User: One glutamate on a helix of my target, an MmcQ/YjbR family DNA-binding protein from Agromyces, faces two arginines and an aspartate of a nanobody.

Target: MAVIDDVQALGAELERSYHATVRGRLKFRVGQMVYVAFSLDQRVMGFAFPKEERAALVAGNPRKFQMPSDSDLRFNWVHADLVALEPAEARELVVDAWRMVVPAKISRAYDLAHPAGPQ

Starting nanobody: QVQLQESGGGLVQPGGSLRLSCAASGFDFRYRRMYWVRQAPEKGLEWVSTISRDSLLIYYKDSVKGRFTVSRDNAKNTLYLQMNSLKPEDAAQYYCATPKGGGSIDNMYRGQGTQVTVSS

The two are predicted to dock like this:
């Protein structure tokens, strides 16, 4: 599955974003904030997501998404099964997670530099 | 400039229906996750529904699930909210929104809103 390679390349392109590997686990970071993290076997992607919306996301899509561990419930965080995601879907989740950890001006600069094409 | 303009609000009896529209311009609507949020008098902003750019992910606040349907027409840069079986607790100013950054519901681009009033 190429989804993790695609989102890894995407994370490398996002402003202020860098990769880190901690005990074999790949993470995408901005400063001290982790906004994407992978399980050791790279089957699960954790990502920044608004905690007030996450129960609804999981309930509506239980094959794709899972609640985080009890210790992570206090954070804006949710889990996805990578094999269940379409590549375009995974890219959208990574960009939106990154938007949560950068200032609005950085997020807007990204939008201006990455137009979808003519309307 | 991100511009969002909501319309379709009005006065309806309990059990009635309304269809809200949101016209978007100044950004590429096709690639943006979109939100409906609402605000009742003397209350904070409340998340209602989210729809992904290709409509593959759609989810709702529990209290509106089964009654509200969000949809989008990317060719027309328009977001919709079909509201059925309206209750007095649904009365609010409704806004369409898209995140600026930072993850806060208050840190979103949003329009001026459209008023939904439910009265007997």
């Amino acid at each position: 599955m190429a989804v993790i390679d695609d989102v890894q390349a995407l994370g490398a392109e996002l402003e202020r974003s860098y990769h880190a590997t901690v005990r074999g686990r790949l993470k995408f970071r901005v400063g001290q904030m982790v906004y994407v993290a992978f399980s050791l076997d790279q089957r699960v992607m954790g990502f920044a997501f608004p905690k007030e919306e996450r129960a609804a996301l999981v309930a509506g899509n239980p094959r794709k998404f899972q609640m985080p561990s009890d210790s992570d419930l206090r954070f804006n965080w949710v889990h996805a099964d990578l094999v269940a995601l379409e590549p375009a879907e995974a890219r959208e989740l990574v960009v939106d997670a990154w938007r949560m950890v950068v200032p609005a001006k950085i997020s807007r600069a990204y939008d201006l530099a990455h137009p979808a094409g003519p309307q | 400039q991100v511009q969002l303009q909501e319309s379709g609000g009005g006065l309806v009896q309990p059990g009635g229906s309304l269809r809200l529209s949101c016209a978007a311009s100044g950004f590429d609507f096709r690639y943006r996750r979109m939100y409906w949020v609402r605000q009742a008098p003397e209350k904070g902003l409340e998340w209602v529904s989210t729809i992904s750019r290709d409509s593959l992910l759609i989810y709702y606040k529990d209290s509106v699930k089964g009654r509200f349907t969000v949809s989008r027409d990317n060719a027309k840069n328009t977001l919709y909210l079909q509201m059925n079986s309206l209750k007095p607790e649904d009365a609010a100013q409704y806004y369409c929104a898209t995140p600026k950054g930072g993850g806060s519901i208050d840190n979103m681009y949003r329009g001026q809103g459209t008023q939904v009033t439910v009265s007997s």

Advisor: That is target Glu92, numbering each chain sequentially rather than by an antibody scheme. Every structure here, and every gain, loss or tie, is a computational estimate, not a measurement.

User: In CDR1, Tyr31 hydrogen-bonds to target Ala116, while Arg32 pairs with target Asp111 near Arg99. How would a candidate with Tyr31Glu/Arg32Met compare?

Advisor: Its predicted affinity is lower, with no reliable pose. Losing the salt bridge may contribute, but the two replacements cannot be separated.

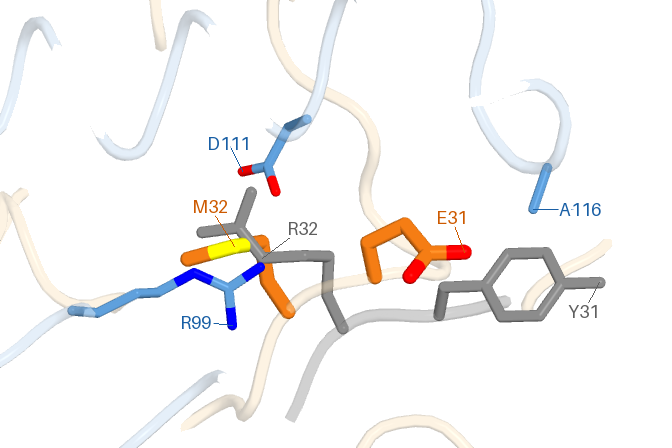
Tyr31Glu/Arg32Met, with old side chains gray, new ones orange, and target Arg99, Asp111 and Ala116 blue. Here and below, any dashes link polar atoms that lie close in one sampled model; the text goes by what most predictions agree on, which may be fewer bonds.

User: Should Gly101Met go into affinity maturation? This CDR3 glycine grazes target Arg99, Val102 and Ser107.

Advisor: No, it is predicted to undermine binding. The placement becomes uncertain; perhaps the loop needs glycine's small size or flexibility.

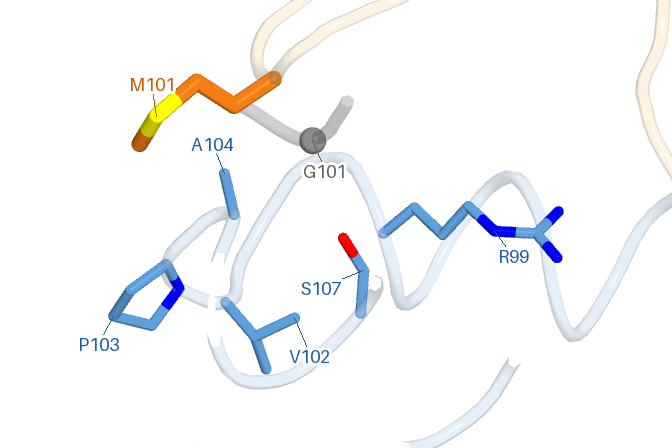
Gly101Met beside target Arg99, Val102 and Ser107.

User: CDR1's Arg33 forms salt bridges with target Glu92 and Asp96. What happens with Arg33Leu?

Advisor: Modelled binding weakens, and no clear pose emerges. Leucine probably leaves both carboxylates without a positive partner.

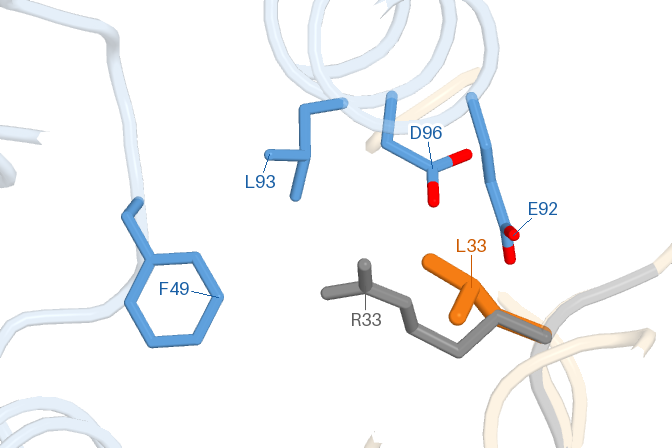
Arg33Leu with target Phe49, Glu92 and Asp96.

User: Is Leu56Asp worth it? That CDR2 leucine only brushes target Lys64.

Advisor: Probably not; binding is predicted to fall. The geometry is unresolved, but nearby target Glu86 and Glu89 could repel another acid.

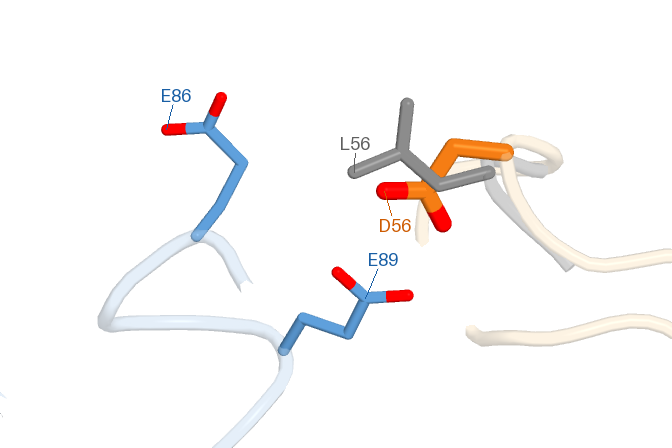
Leu56Asp near target Glu86 and Glu89.

User: Imagine Arg33His/Gly103Tyr, changing that salt-bridging arginine and a CDR3 glycine that skims target Pro50 and Met100. How does affinity compare?

Advisor: It is expected to be lower, and the complex is poorly defined. Histidine, shorter and mostly neutral, probably cannot replace arginine, though the bulky tyrosine may share the blame.

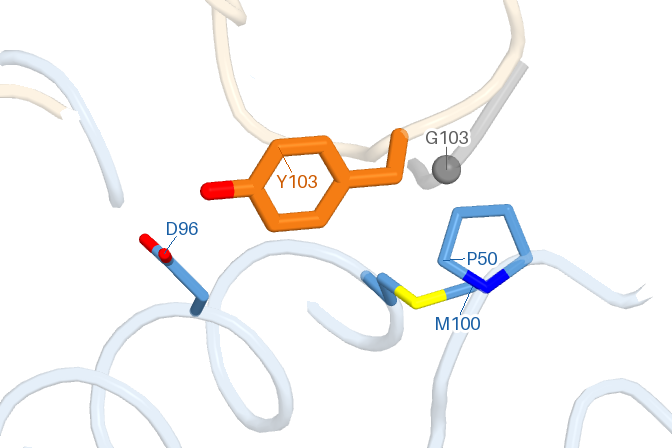
Gly103Tyr with target Pro50, Asp96 and Met100.

User: CDR1's Arg30 hydrogen-bonds to the target backbone at Ala116 and Gly117. Should Arg30Trp go in?

Advisor: No, it lowers predicted binding. No dependable pose results, so a poor fit of the large ring against this loop is only a guess.

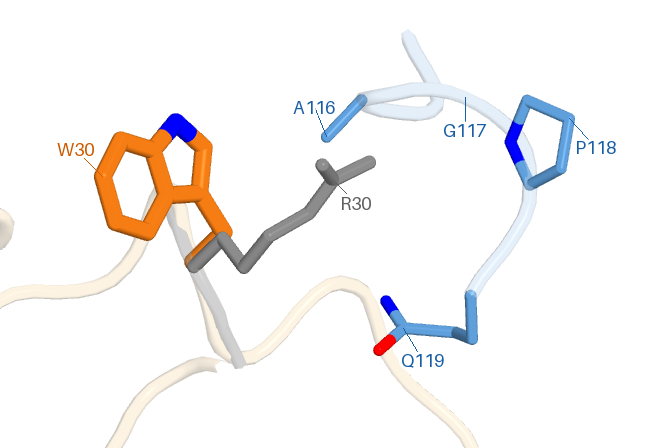
Arg30Trp beside target Ala116 through Gln119.

User: CDR2's Arg53 lies against target Glu92 and bonds to it through its own backbone. What does Arg53Lys do?

Advisor: Computed binding gets weaker, without a settled pose. Lysine keeps the charge, so side-chain shape or hydrogen bonding probably matters here.

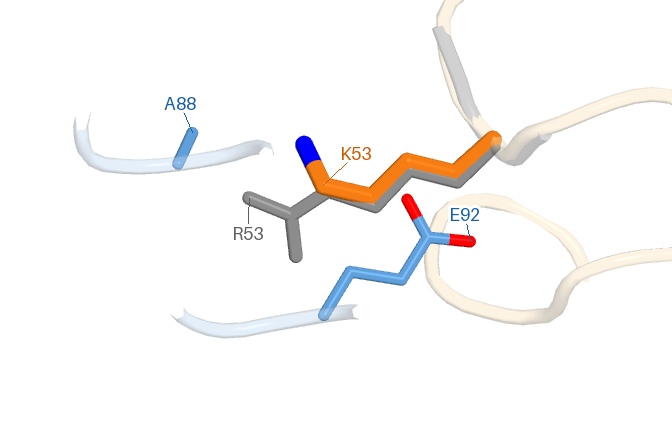
Arg53Lys with target Ala88 and Glu92.

User: Is Arg30Thr worthwhile, given that arginine's bonds to the target backbone?

Advisor: Not for binding; little change is expected, and the starting design remains the current lead. Threonine makes no lasting contact, while binder Tyr35 gains a hydrogen bond to target Glu53. The arginine's bonds therefore look dispensable.

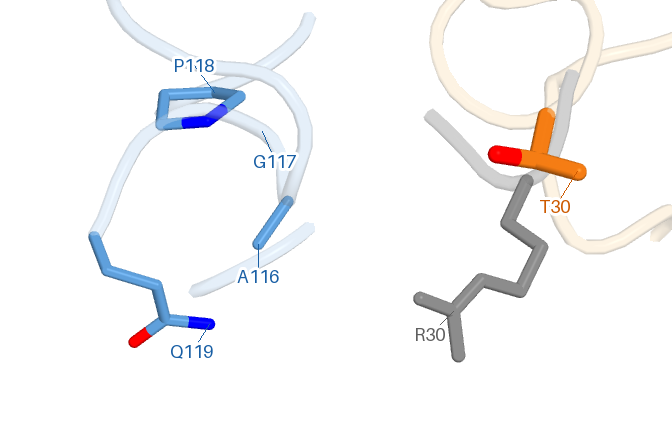
Arg30Thr beside target Ala116 through Gln119.

User: How would Arg30Asn/Thr50His compare? Besides that arginine, it changes a CDR2 threonine hydrogen-bonded to target Glu53.

Advisor: Predicted affinity is lower, with no trustworthy placement. Since position 30 tolerates threonine, histidine crowding Glu53 is plausible, but neither replacement is tested alone.

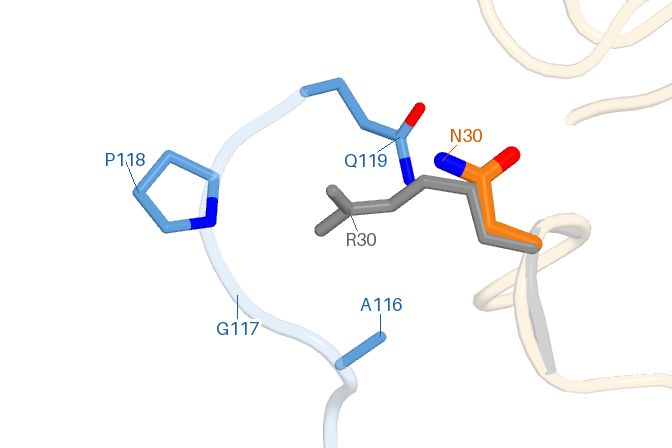
Arg30Asn beside target Ala116 through Gln119.

User: Binder Leu57 rests on target Phe65 and Glu89. Does Leu57Phe belong in the maturation round?

Advisor: No, modelled binding suffers. The pose is uncertain; the wider, rigid ring may not fit where leucine does.

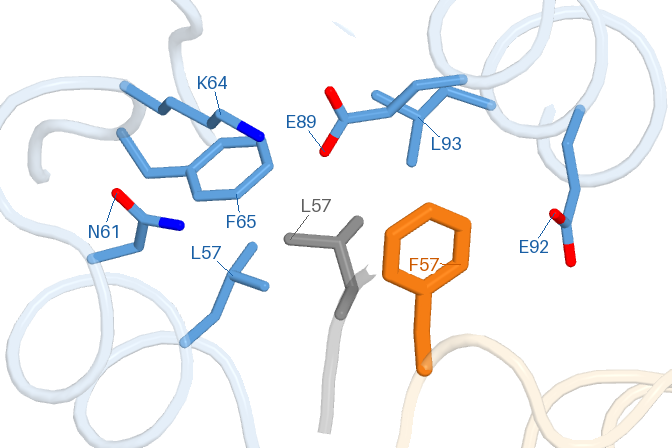
Binder Leu57Phe among target Leu57, Phe65, Glu89 and Leu93.

User: What happens with Ser52Lys/Leu56Asp? These CDR2 residues lightly touch target Glu92 and Lys64, respectively.

Advisor: Binding is predicted to weaken, with no convincing pose. Leu56Asp is already unfavorable alone, and adding a lysine near the target's acids does not rescue it.

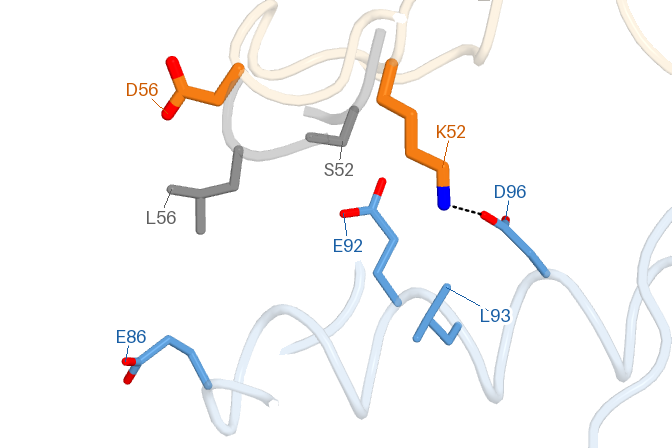
Ser52Lys/Leu56Asp with target Glu86, Glu92 and Asp96.

User: I'm thinking about Asp28Pro in CDR1, where aspartate hardly reaches target Pro115 and Ala116. Worth it?

Advisor: Probably, yes. A large gain is predicted, making this candidate the current lead. Proline sits against target Asp111. Binder Gly26 gains a backbone hydrogen bond to target Arg108, binder Arg32 leans on target Arg99, and binder Tyr35 bonds to target Glu53, although binder Leu57 leaves target Glu89. Proline may stiffen the loop while removing a negative charge near Asp111.

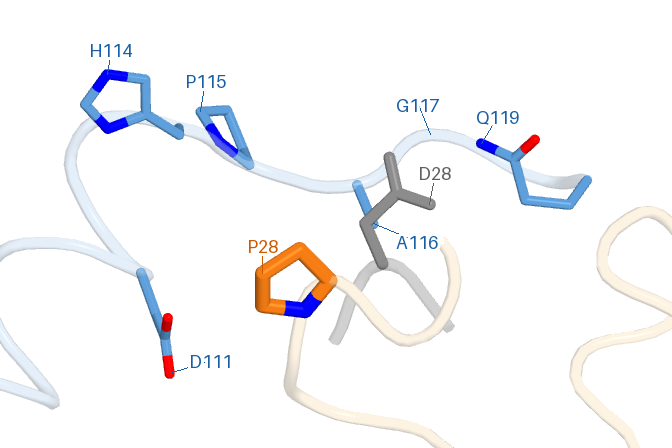
Asp28Pro with target Asp111, Pro115 and Ala116.

User: In this lead, Arg30 has no stable contact, while Tyr35 touches and hydrogen-bonds to target Glu53. How would Arg30Gln/Tyr35Phe compare?

Advisor: Its computed affinity is far lower, and no reliable pose remains. Phenylalanine lacks the hydroxyl that bonds to Glu53, a likely cause, though the glutamine may contribute.

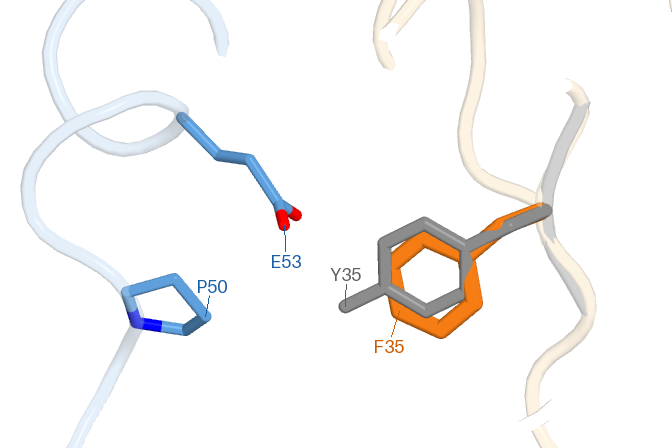
Tyr35Phe with target Pro50 and Glu53.

User: Should Arg30Lys/Tyr59Arg go in? Arg30 is unengaged, while CDR2's Tyr59 covers target Phe49, Glu53, Ala56 and Leu57 and hydrogen-bonds to that glutamate.

Advisor: No, predicted binding drops. Lysine stays unengaged. Arg59 keeps the hydrophobic neighbors and forms a salt bridge with Glu53, and binder Arg53 gains another with target Glu92. Those charge pairs may not repay losing an aromatic ring on a largely nonpolar patch, although the lysine's share is unknown.

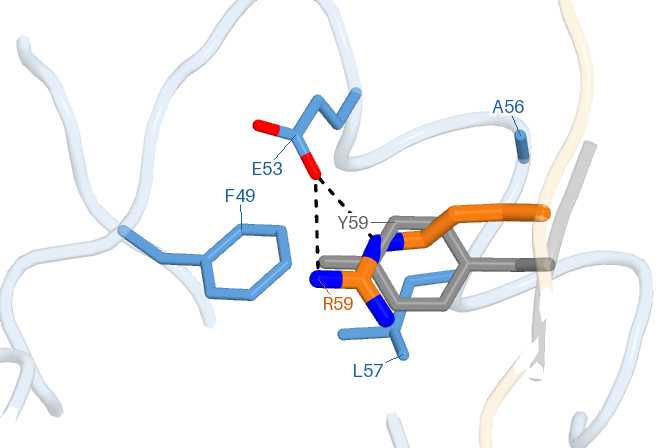
Tyr59Arg with target Phe49, Glu53, Ala56 and Leu57.

User: CDR2's Asp54 sits near the like charge of target Glu92. What happens with Asp54Gly?

Advisor: Modelled binding gets weaker. Glycine holds no steady contact, and removing a repulsion ought to help, so the contacts don't explain this. The loop may become too flexible.

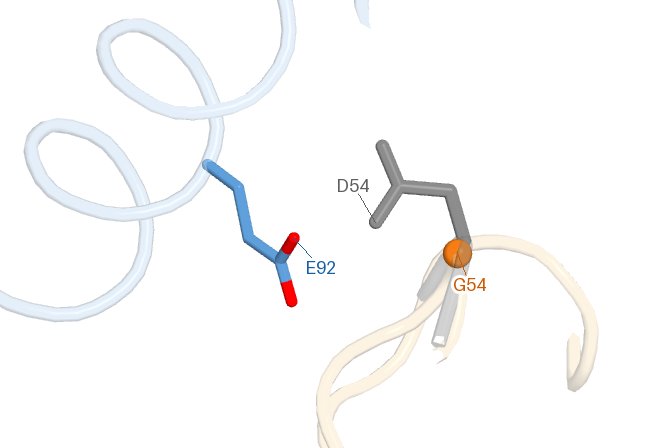
Asp54Gly beside target Glu92.

User: Gly101 now just grazes target Arg99, Val102 and Ala104. Is Gly101His worth it?

Advisor: Probably not; binding is expected to fall. Histidine meets target Pro103 and Ala104, but binder Gly102 loses its backbone hydrogen bond with target Val102. As with methionine, a side chain here may distort CDR3.

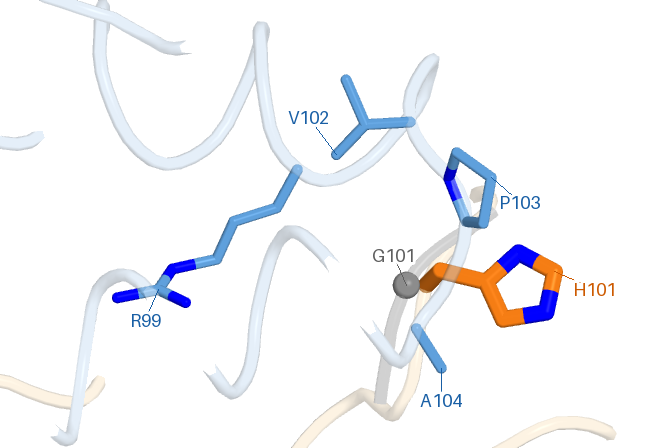
Gly101His with target Val102, Pro103 and Ala104.

User: Imagine Tyr31Asn/Arg53Gln. Tyr31 now lacks a steady partner, and Arg53 retains its packing and backbone bond with target Glu92. How does affinity compare?

Advisor: It is predicted to be higher, so both replacements join Pro28 in the current lead. Asn31 hydrogen-bonds to the target backbone at His114 and Gly117, and its own backbone bonds to target Arg99. Gln53 stays against Glu92 and bonds to target Asp96.

Binder Arg30, Arg32 and Asp54 gain contacts with target Ala116, Ser107 and Glu92, respectively, while CDR3's Lys100 and Gly102 lose backbone bonds. The smaller amides may fit these polar surfaces more closely, but neither can take the credit alone.

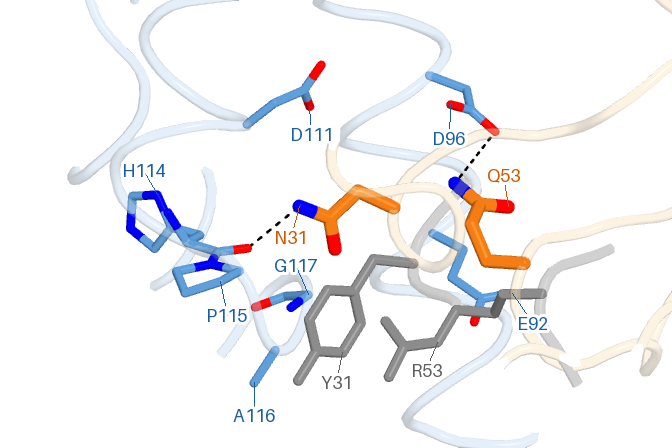
Tyr31Asn/Arg53Gln with target Glu92, Asp96, His114 and Gly117.

User: Should Gln53Tyr go in, replacing the glutamine that touches target Glu92 and Asp96?

Advisor: No, a large loss of binding is predicted. Tyrosine contacts target Glu92 and Pro118, with a backbone bond to the former, but the Asp96 bond disappears. Binder Arg32, Asp54 and Leu56 also lose contacts, suggesting that the ring displaces both loops.

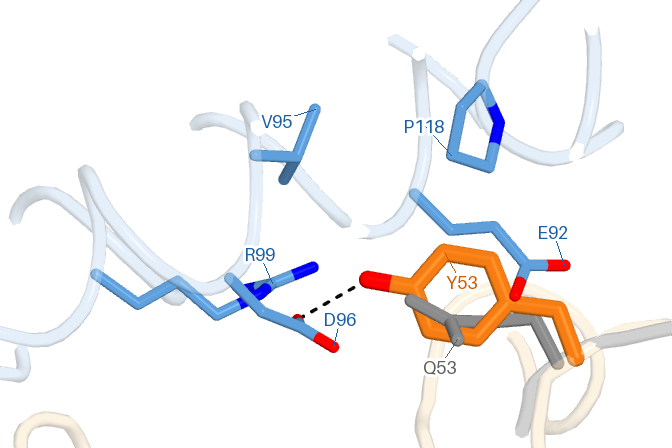
Gln53Tyr with target Glu92, Asp96 and Pro118.

User: Binder Asp54 presses against target Glu92 despite their shared charge. What happens with Asp54His?

Advisor: Predicted binding improves, and this becomes the current lead. Histidine hydrogen-bonds to Glu92, and binder Leu56 gains contact with target Ala88. Glycine also removes the repulsion, but histidine supplies a bonding partner, which probably makes the difference.

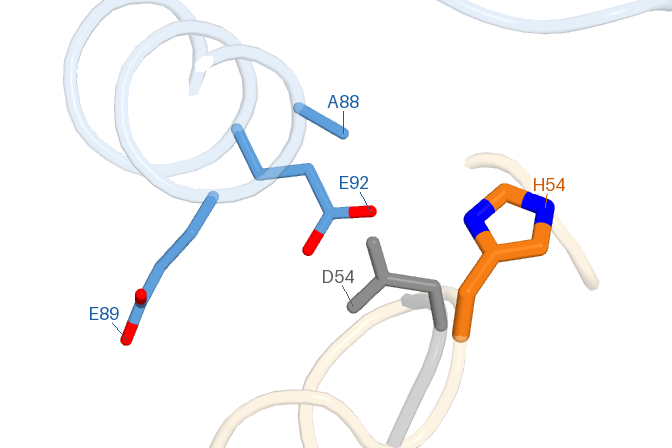
Asp54His with target Ala88, Glu89 and Glu92.

User: Which design is best overall?

Advisor: The one carrying Asp28Pro/Tyr31Asn/Arg53Gln/Asp54His. Its interface is confidently modelled, and its predicted binding is far better than the starting design's.

Sequence: QVQLQESGGGLVQPGGSLRLSCAASGFPFRNRRMYWVRQAPEKGLEWVSTISQHSLLIYYKDSVKGRFTVSRDNAKNTLYLQMNSLKPEDAAQYYCATPKGGGSIDNMYRGQGTQVTVSS

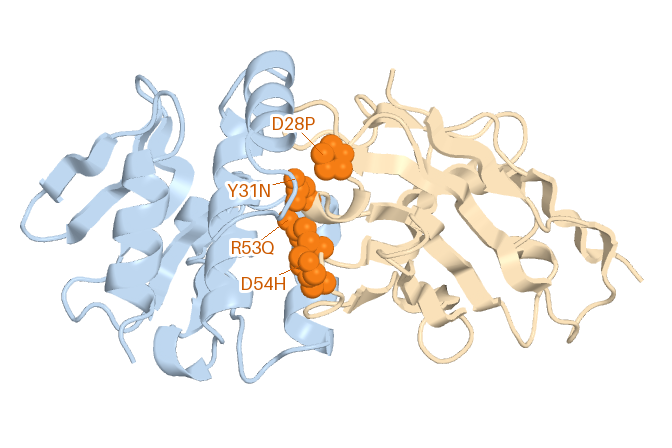
The whole final complex, target pale blue and binder pale orange, with side chains that differ from the start as orange spheres.

User: What does this target want from a binder?

Advisor: The predictions favor giving the target's acids well-fitted partners. Around target Glu92 and Asp96, that means binder Arg33 for charge, with Gln53 and His54 as hydrogen-bond donors. Target Glu53 takes hydroxyls from binder Tyr35, Thr50 and Tyr59, with framework Trp47 alongside. Binder Tyr59 and Leu57 cover the nonpolar patch of target Phe49, Leu57 and Phe65. Near target Asp111 and the loop after it, the favored CDR1 offers a rigid Pro28, a small polar Asn31 and a positive Arg32.

The predictions disfavor an acid at binder position 56, large rings at 30, 53 or 57, lysine at 53, glycine at 54 and bulk at 101. They also warn against judging by new contacts alone, since a candidate can gain salt bridges and still lose predicted affinity.